# Nanobody variants against a helix-turn-helix domain protein

The target is a helix-turn-helix domain protein from Planctomycetota.

Target sequence: MPKLSQYLTIKEAAEYLGVSQNTLRNWGRDQKIPMHRNPINGYRLFRKSDLDEILNATGQPVTAKYGTKPR

Starting nanobody, numbered sequentially along the chain: QVQLQESGGGLVQAGGSLRLSCAVSGSSSLILSLDWYRQAPGKQRELVASLRLFYGATYADSVKGRFTITRDNAKNTVYLQMNSLKPEDTAVYYCHASILTYGARLHSEDYWGQGTQVTVSS

Co-folded model of the target and the binder:
């Protein structure tokens, strides 16, 4: 079974990455980072494990704020 | 900083094949995509192929089925295999990288190689 994933809203993901919501919207639109849509309300969703992978690859420590396990 | 070095261009007859290489060096940042663009004389630069970290390969309609983009992670090199070449494929081909980096904040940057000439004779 794949590991269950935590998802963040645009606001939560932007805060987690330290970028503006508009920057994050543009990155999702341009397929620079993985983005999903809530099928009920259409809200942008970001899988936390993907964001952790991005932060780790850029040399940023994965924070414990969202309960992220170390890689 | 990231540096991109293309090689493998040259003169080839129509119907022939060529493989372009782009060596990527100097990166300590996350590469979001590695791409090939081309620019023919008198035309605008156009995207030919893109290898995106999270979404895989995509191609311009004019090259689908003939061109293949791949990456060798061990060599930090991206390739463009060009088969069934046509005179209209004649152009300068540029390697491009979109990277994500952390400075004062997380942001994206674009890097370009100097280009390599591909000439397809009829």

The structures and binding outcomes described here are all computed estimates, and only experiments could confirm them.

## F54W

The starting nanobody is the first reference. Its F54, in CDR2, packs against the target's I33, P34 and I54. This mutation exchanges one aromatic side chain for a larger one.

F54W is predicted to be beneficial, and the variant becomes the reference. In the model, W54 keeps all three of those contacts and adds the target's E53. The likely reason is size: tryptophan offers more aromatic surface to this mostly nonpolar patch.

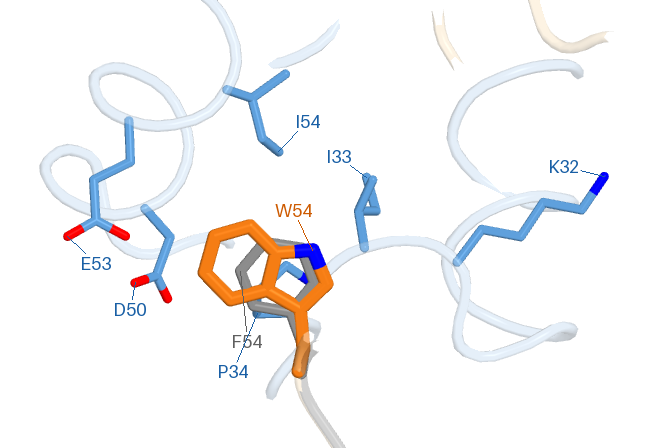
Close-up of F54W, with the old side chain in gray, the new one in orange and the target's residues, including I33, P34, E53 and I54, in blue. In every panel, a dashed line is a polar contact in that particular model; only those that persist from model to model count as bonds in the text.

## L30V

In CDR1, the reference's L30 lies against I54, A57 and T58 of the target. Valine is also nonpolar, but shorter.

Computed binding goes down sharply, so the reference stays as it is. The model gives no dependable placement for this variant, which means V30's contacts cannot be read. One plausible inference is that valine is too short to fill the space leucine occupies.

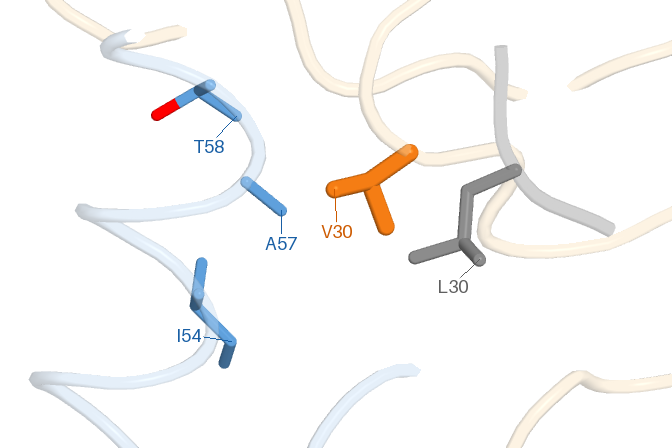
Close-up of L30V beside the target's I54, A57 and T58.

## W54F, Y55D and S108T

Three mutations come together here. In CDR2, W54 packs on the target's I33, P34, E53 and I54, while its neighbor Y55 packs on Q31 and P34 and hydrogen-bonds to the backbone of M35. In CDR3, S108 rests against the target's W27. The variant returns position 54 to phenylalanine, puts a negative charge at 55 and adds a methyl group at 108.

The combination is predicted to be strongly deleterious, and the reference is kept. No reliable pose emerges, so the new contacts are unknown. Losing aromatic surface at both 54 and 55 may contribute, but the three effects cannot be separated.

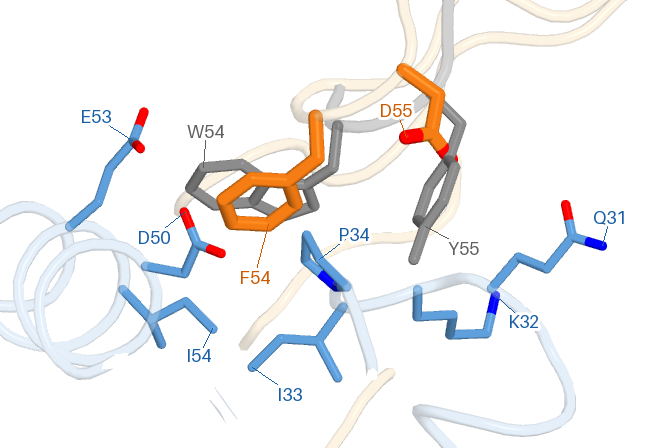
Close-up of W54F and Y55D, with the target's Q31, I33, P34, E53 and I54 among the residues drawn.

## Y55E and L106I

The reference still has Y55 against the target's Q31 and P34, with its hydrogen bond to the backbone of M35. In CDR3, L106 packs on L17, W27 and T58 of the target. One mutation replaces an aromatic ring with a charged chain; the other keeps the same atoms but moves the branch point.

This variant ranks far worse, leaving the reference unchanged. Again the model offers no trustworthy interface to inspect. Glutamate cannot supply tyrosine's aromatic surface, and isoleucine has a different shape from leucine, but the pair does not show which change matters more.

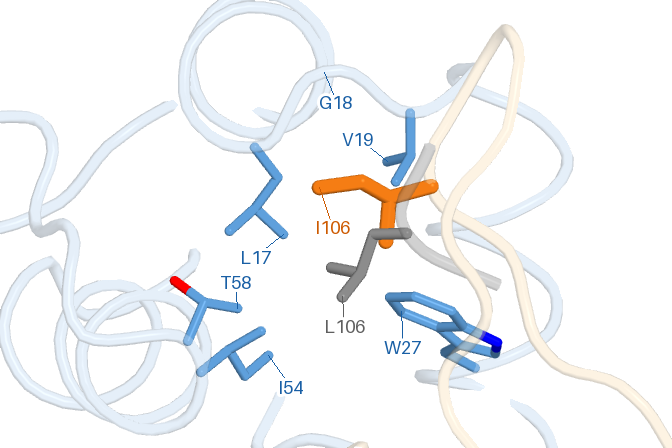
Close-up of L106I near the target's L17, V19, W27, I54 and T58.

## R52N

R52, in CDR2, makes a hydrogen bond to the target's Q31. Asparagine is polar too, but it is shorter and carries no charge.

On its own in this reference, R52N is predicted to be strongly harmful, and it is not adopted. The predicted pose is too uncertain to show what N52 would touch. Asparagine's shorter reach may cost the contact with Q31 in this sequence background.

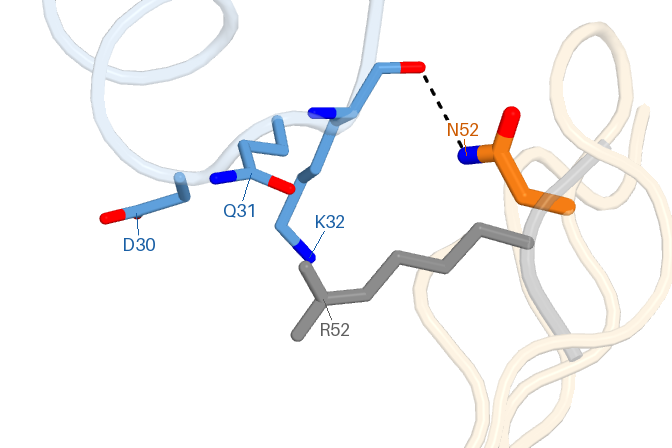
Close-up of R52N beside the target's D30, Q31 and K32.

## L53H and S98D

Two loops change at once. In CDR2, L53 has no lasting contact with the target. In CDR3, S98 only grazes the target's K32. The mutations bring in a polar ring at 53 and a negative charge at 98.

The pair comes out ahead in the prediction and becomes the reference. H53 now packs on the target's E53 and hydrogen-bonds to it, while D98 forms a salt bridge with K32. Elsewhere, L100 gains packing on the target's I54 and S108 gains a hydrogen bond to K32, though Y55 loses its bond to the backbone of M35. Opposite charges offer a simple reason for the new D98 contact, but this variant alone cannot divide the benefit between the two mutations.

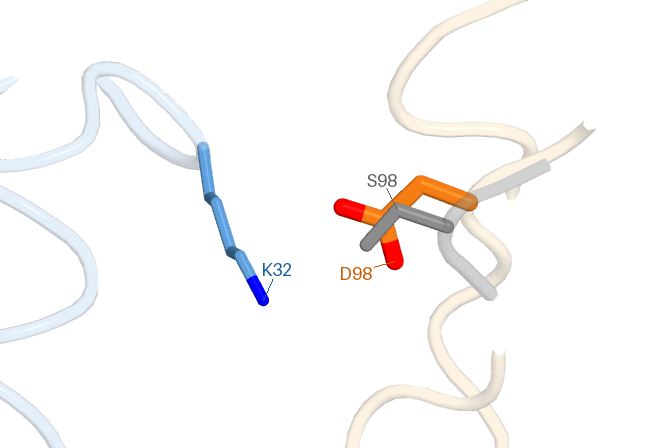
Close-up of S98D and the target's K32.

## H107R

H107 sits in CDR3, where it makes only marginal contact with the target's W27. Arginine is longer and positively charged.

H107R is predicted to be neutral, so the reference remains in place. R107 has the same marginal contact with W27 in the model. With so little interaction before or after, a small effect is unsurprising.

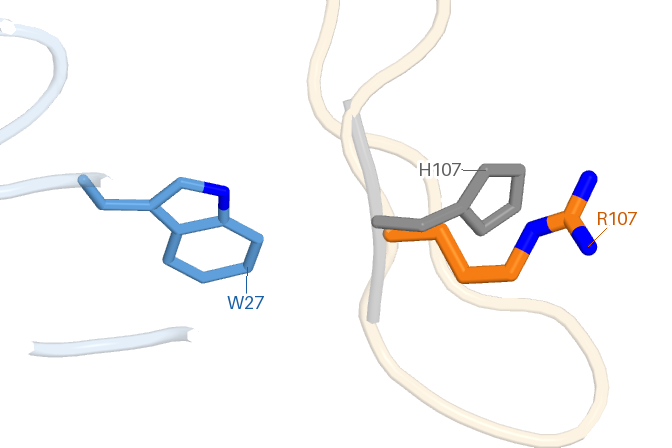
Close-up of H107R near the target's W27.

## S28G and L30E

Both mutations fall in CDR1. S28 lightly brushes the target's A57, and L30 packs on I54 and A57. Glycine removes the side chain at 28, while glutamate puts a charge where leucine was.

The variant is predicted to be strongly deleterious, and the reference does not change. Its binding pose is not dependable enough to assign contacts. A charged side chain is a poor replacement for leucine against nonpolar I54 and A57, which may explain much of the loss, although S28G could also play a part.

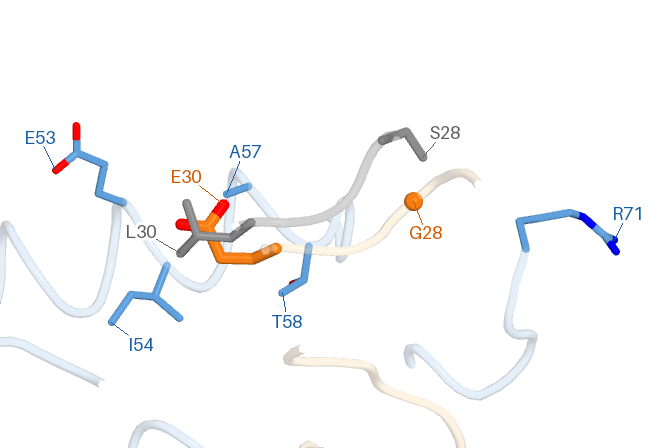
Close-up of S28G and L30E, with E53, I54, A57, T58 and R71 of the target.

## L106V

In the reference, L106 reaches a broad set of target residues: L17, V19, W27, I54 and T58. Valine shortens this CDR3 side chain while keeping it nonpolar.

L106V ranks far worse and is set aside. This time the contacts can be read: V106 packs only on T58. W54 gains packing on the target's K32, and Y102 gains packing on T58, but these additions do not rescue the predicted result. The smaller side chain probably leaves too much of the nonpolar patch uncovered.

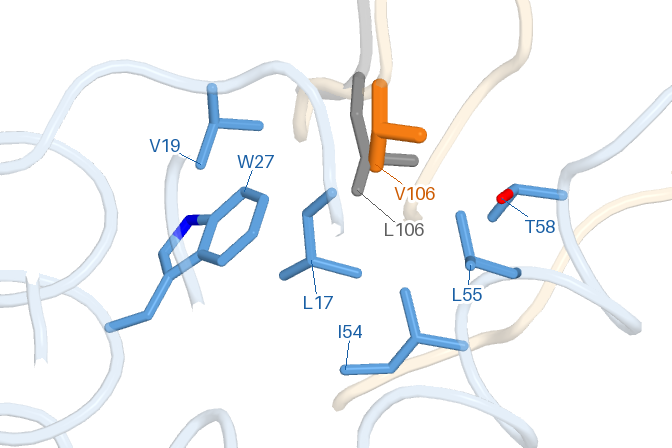
Close-up of L106V, with the target's L17, V19, W27, I54 and T58 among the residues drawn.

## S108T

S108, in CDR3, hydrogen-bonds to the target's K32 in the reference. Threonine keeps the hydroxyl group and adds a methyl group.

Taken alone, this mutation is predicted to be helpful, and the reference now carries T108. The modelled contact shifts from the hydrogen bond with K32 to packing on W27. The added methyl group gives the side chain more nonpolar surface to place against that aromatic residue, a likely source of the gain.

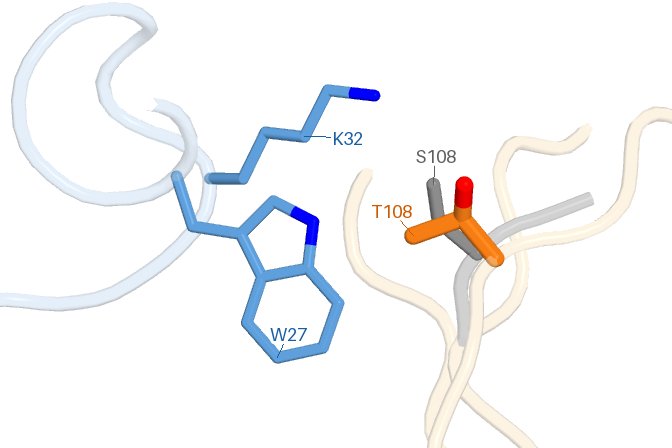
Close-up of S108T between the target's W27 and K32.

## A104G

A104 is in CDR3 but has no lasting contact with the target. Glycine removes its methyl group.

Computed binding goes up, and A104G enters the reference. G104 makes no lasting target contact either, so the contacts do not explain the improvement. Glycine generally allows a loop more freedom, but whether that matters here is unresolved.

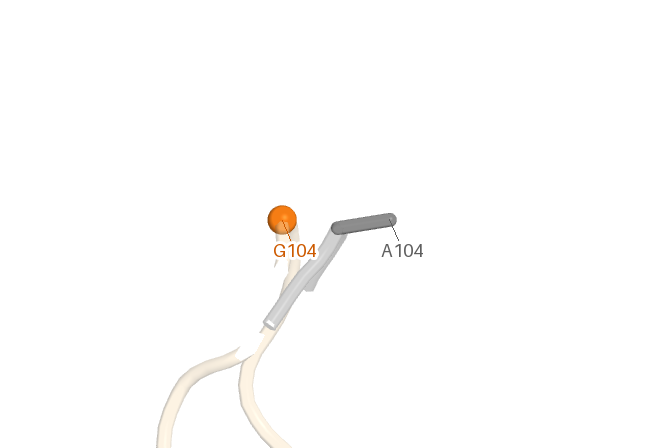
Close-up of A104G, which has no target residue near enough to be drawn.

## W54F, T101V and T108S

This variant combines one CDR2 mutation with two in CDR3. W54 packs on the target's K32, I33, P34 and I54; T101 only skims T58; T108 packs on W27. The replacements are a smaller aromatic ring, a nonpolar side chain of similar size and a serine without threonine's methyl group.

Together they are predicted to be deleterious, so the reference keeps W54, T101 and T108. F54 retains I33, P34 and I54 and touches E53, but no longer packs on K32. V101 has no steady contact, and S108 only lightly meets W27 and K32. Reduced side-chain surface at 54 and 108 fits the result, without showing how much each mutation contributes.

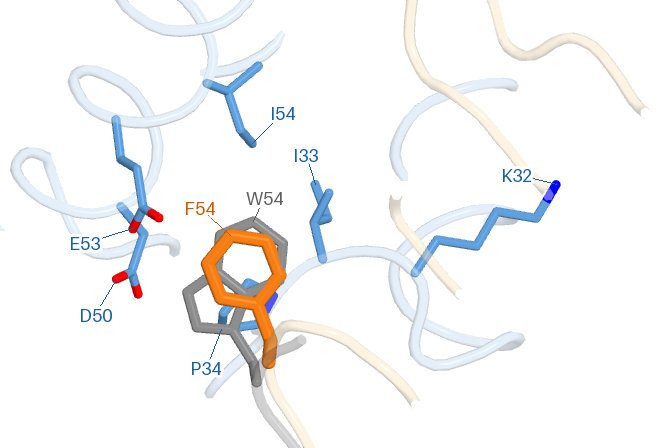
Close-up of W54F, with the target's K32, I33, P34, E53 and I54 among the residues drawn.

## L100S

L100, in CDR3, packs on the target's W27 and I54. Serine is smaller and polar.

The prediction puts L100S far behind the reference, which is retained. S100 hydrogen-bonds to T58 instead of packing on the two nonpolar residues. Other contacts appear: W54 hydrogen-bonds to the target's E53, D98 packs on K32 and L106 packs on W27. Even so, a small polar group seems a poor substitute for nonpolar bulk here.

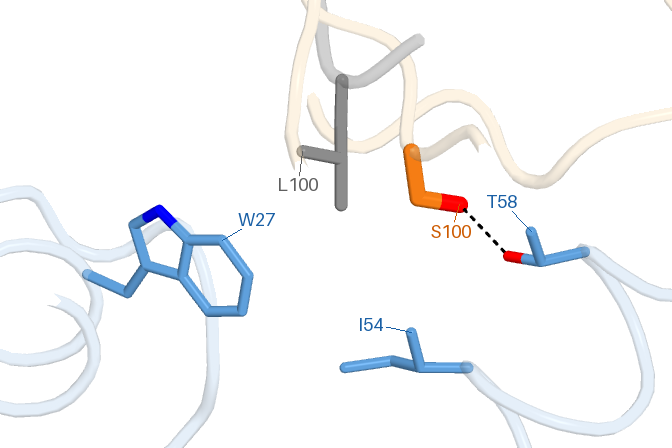
Close-up of L100S beside the target's W27, I54 and T58.

## D98S

The reference's D98 forms a salt bridge with the target's K32 from CDR3. Serine can still be polar, but it has no charge.

D98S is predicted to be harmful, and aspartate stays in the reference. S98 is left with only a faint contact to K32. Because this mutation stands alone, it supports the inference that the negative charge at 98 is useful opposite the target's lysine.

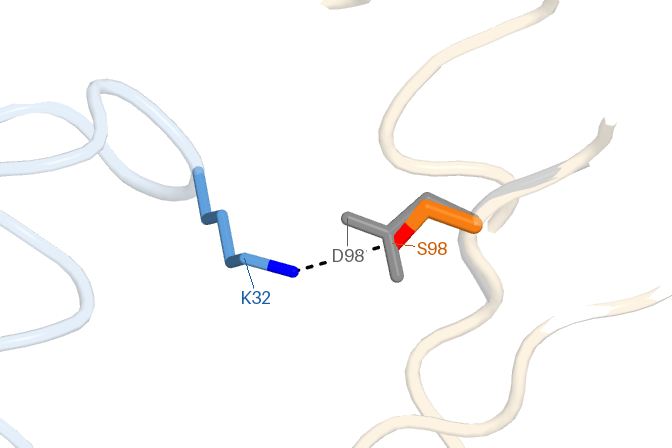
Close-up of D98S and the target's K32.

## S29G, R52N and L100M

Each binder loop receives one mutation. S29 in CDR1 lightly touches the target's A57, R52 in CDR2 hydrogen-bonds to Q31, and L100 in CDR3 packs on W27 and I54. The new residues are glycine, a shorter uncharged polar side chain and a longer nonpolar one.

The combination ranks better and becomes the reference. G29 makes slight contact with A57 and T58, N52 hydrogen-bonds to the backbone of Q31, and M100 packs on W27, I33 and I54. W54 also gains packing on the target's D50 and a hydrogen bond to the backbone of K32, and L106 packs on W27, while Y55 loses P34. Methionine's longer nonpolar chain may help, but the gain belongs to the set. R52N was strongly unfavorable alone in an earlier background, so its effect may depend on its surroundings.

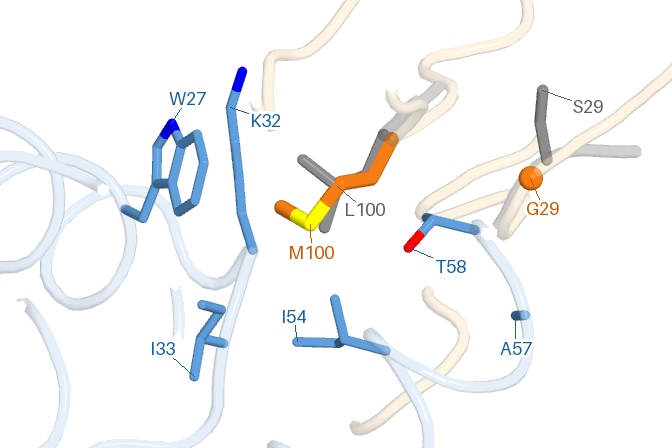
Close-up of S29G and L100M, with the target's W27, I33, I54, A57 and T58 among the residues drawn.

## H53N and Y55A

These neighboring mutations are both in CDR2. H53 packs on and hydrogen-bonds to the target's E53, while Y55 packs on Q31. Asparagine is polar but lacks histidine's ring; alanine removes nearly all of tyrosine's side chain.

The pair is predicted to be deleterious, and the reference is unchanged. N53 keeps the hydrogen bond to E53 but not the packing, and A55 has no lasting target contact. W54 exchanges its hydrogen bond to the backbone of K32 for one to E53. Lost ring surface is a reasonable explanation, though the two positions cannot be judged separately.

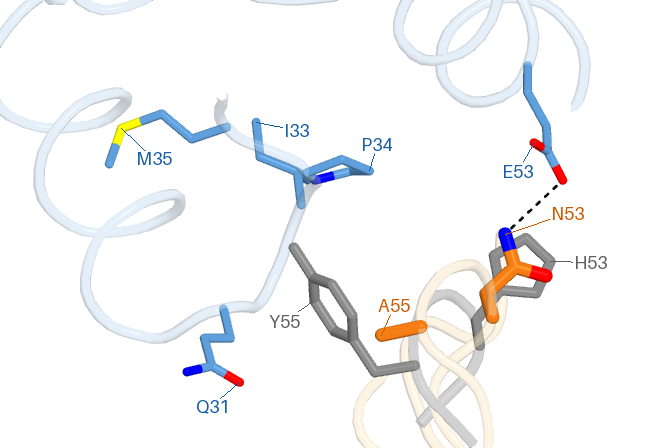
Close-up of H53N and Y55A, with the target's Q31, P34 and E53 among the residues drawn.

## W54Y

W54 now packs on the target's K32, I33, P34, D50, E53 and I54, and hydrogen-bonds to the backbone of K32. Tyrosine retains an aromatic ring but is smaller.

W54Y comes out behind in the prediction, so the reference keeps tryptophan. Y54 still packs on K32, I33 and P34, but loses D50, E53, I54 and the hydrogen bond. L106 gains packing on Q60, while M100 loses I54. The smaller aromatic surface is the simplest likely reason.

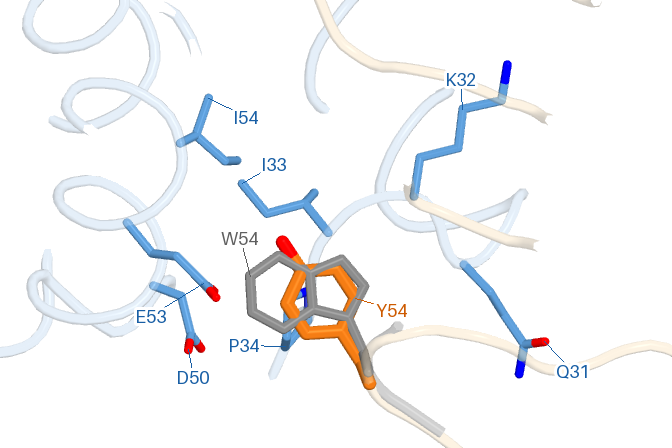
Close-up of W54Y, with the target's K32, I33, P34, D50, E53 and I54 among the residues drawn.

## The best design

The overall best is the variant that introduced S29G, R52N and L100M on top of the earlier accepted mutations. It is predicted to bind far better than the starting nanobody, with a confidently modelled interface.

Best design sequence: QVQLQESGGGLVQAGGSLRLSCAVSGSSGLILSLDWYRQAPGKQRELVASLNHWYGATYADSVKGRFTITRDNAKNTVYLQMNSLKPEDTAVYYCHADIMTYGGRLHTEDYWGQGTQVTVSS

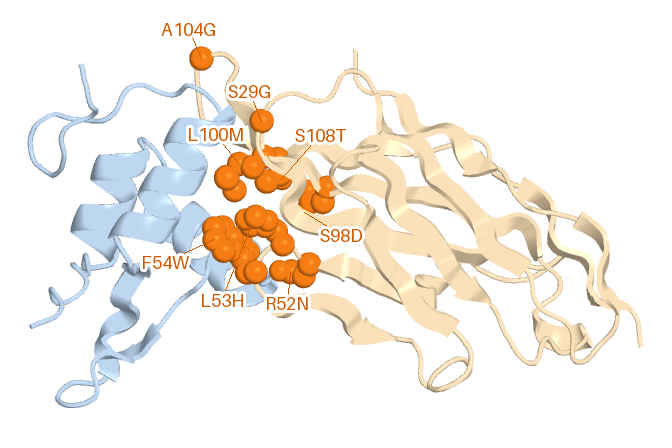
The whole complex, with the target in pale blue, the binder in pale orange and the side chains that differ from the start shown as orange spheres.

## What this target wants from a binder

The predictions favor a broad nonpolar contact surface with a few well-placed polar groups. Position 54 wants a large aromatic side chain: tryptophan beats phenylalanine and tyrosine in the single-mutation comparisons, covering the target's I33, P34 and I54. Positions 30 and 106 favor leucine. Shortening either to valine is strongly unfavorable, and the poor results with L30E and L106I point the same way, though each came with another mutation.

Position 100 also needs nonpolar bulk against W27 and I54. Serine is a poor choice; methionine appears in the best design, but its own contribution is not isolated. At 108, threonine is favored over serine when tested alone, consistent with packing on W27.

For charge, the clearest lesson is aspartate at 98 opposite the target's K32. Histidine at 53 can engage E53, and tyrosine at 55 can pack on Q31, but the evidence for both comes from combined mutations. Asparagine at 52 should be treated as dependent on its background.

Position 107 tolerates histidine or arginine, and glycine at 104 is favored for reasons the contacts do not reveal. Above all, the predictions advise against trimming the nonpolar side chains at 30, 100 and 106, shrinking the aromatic at 54 or removing the charge at 98.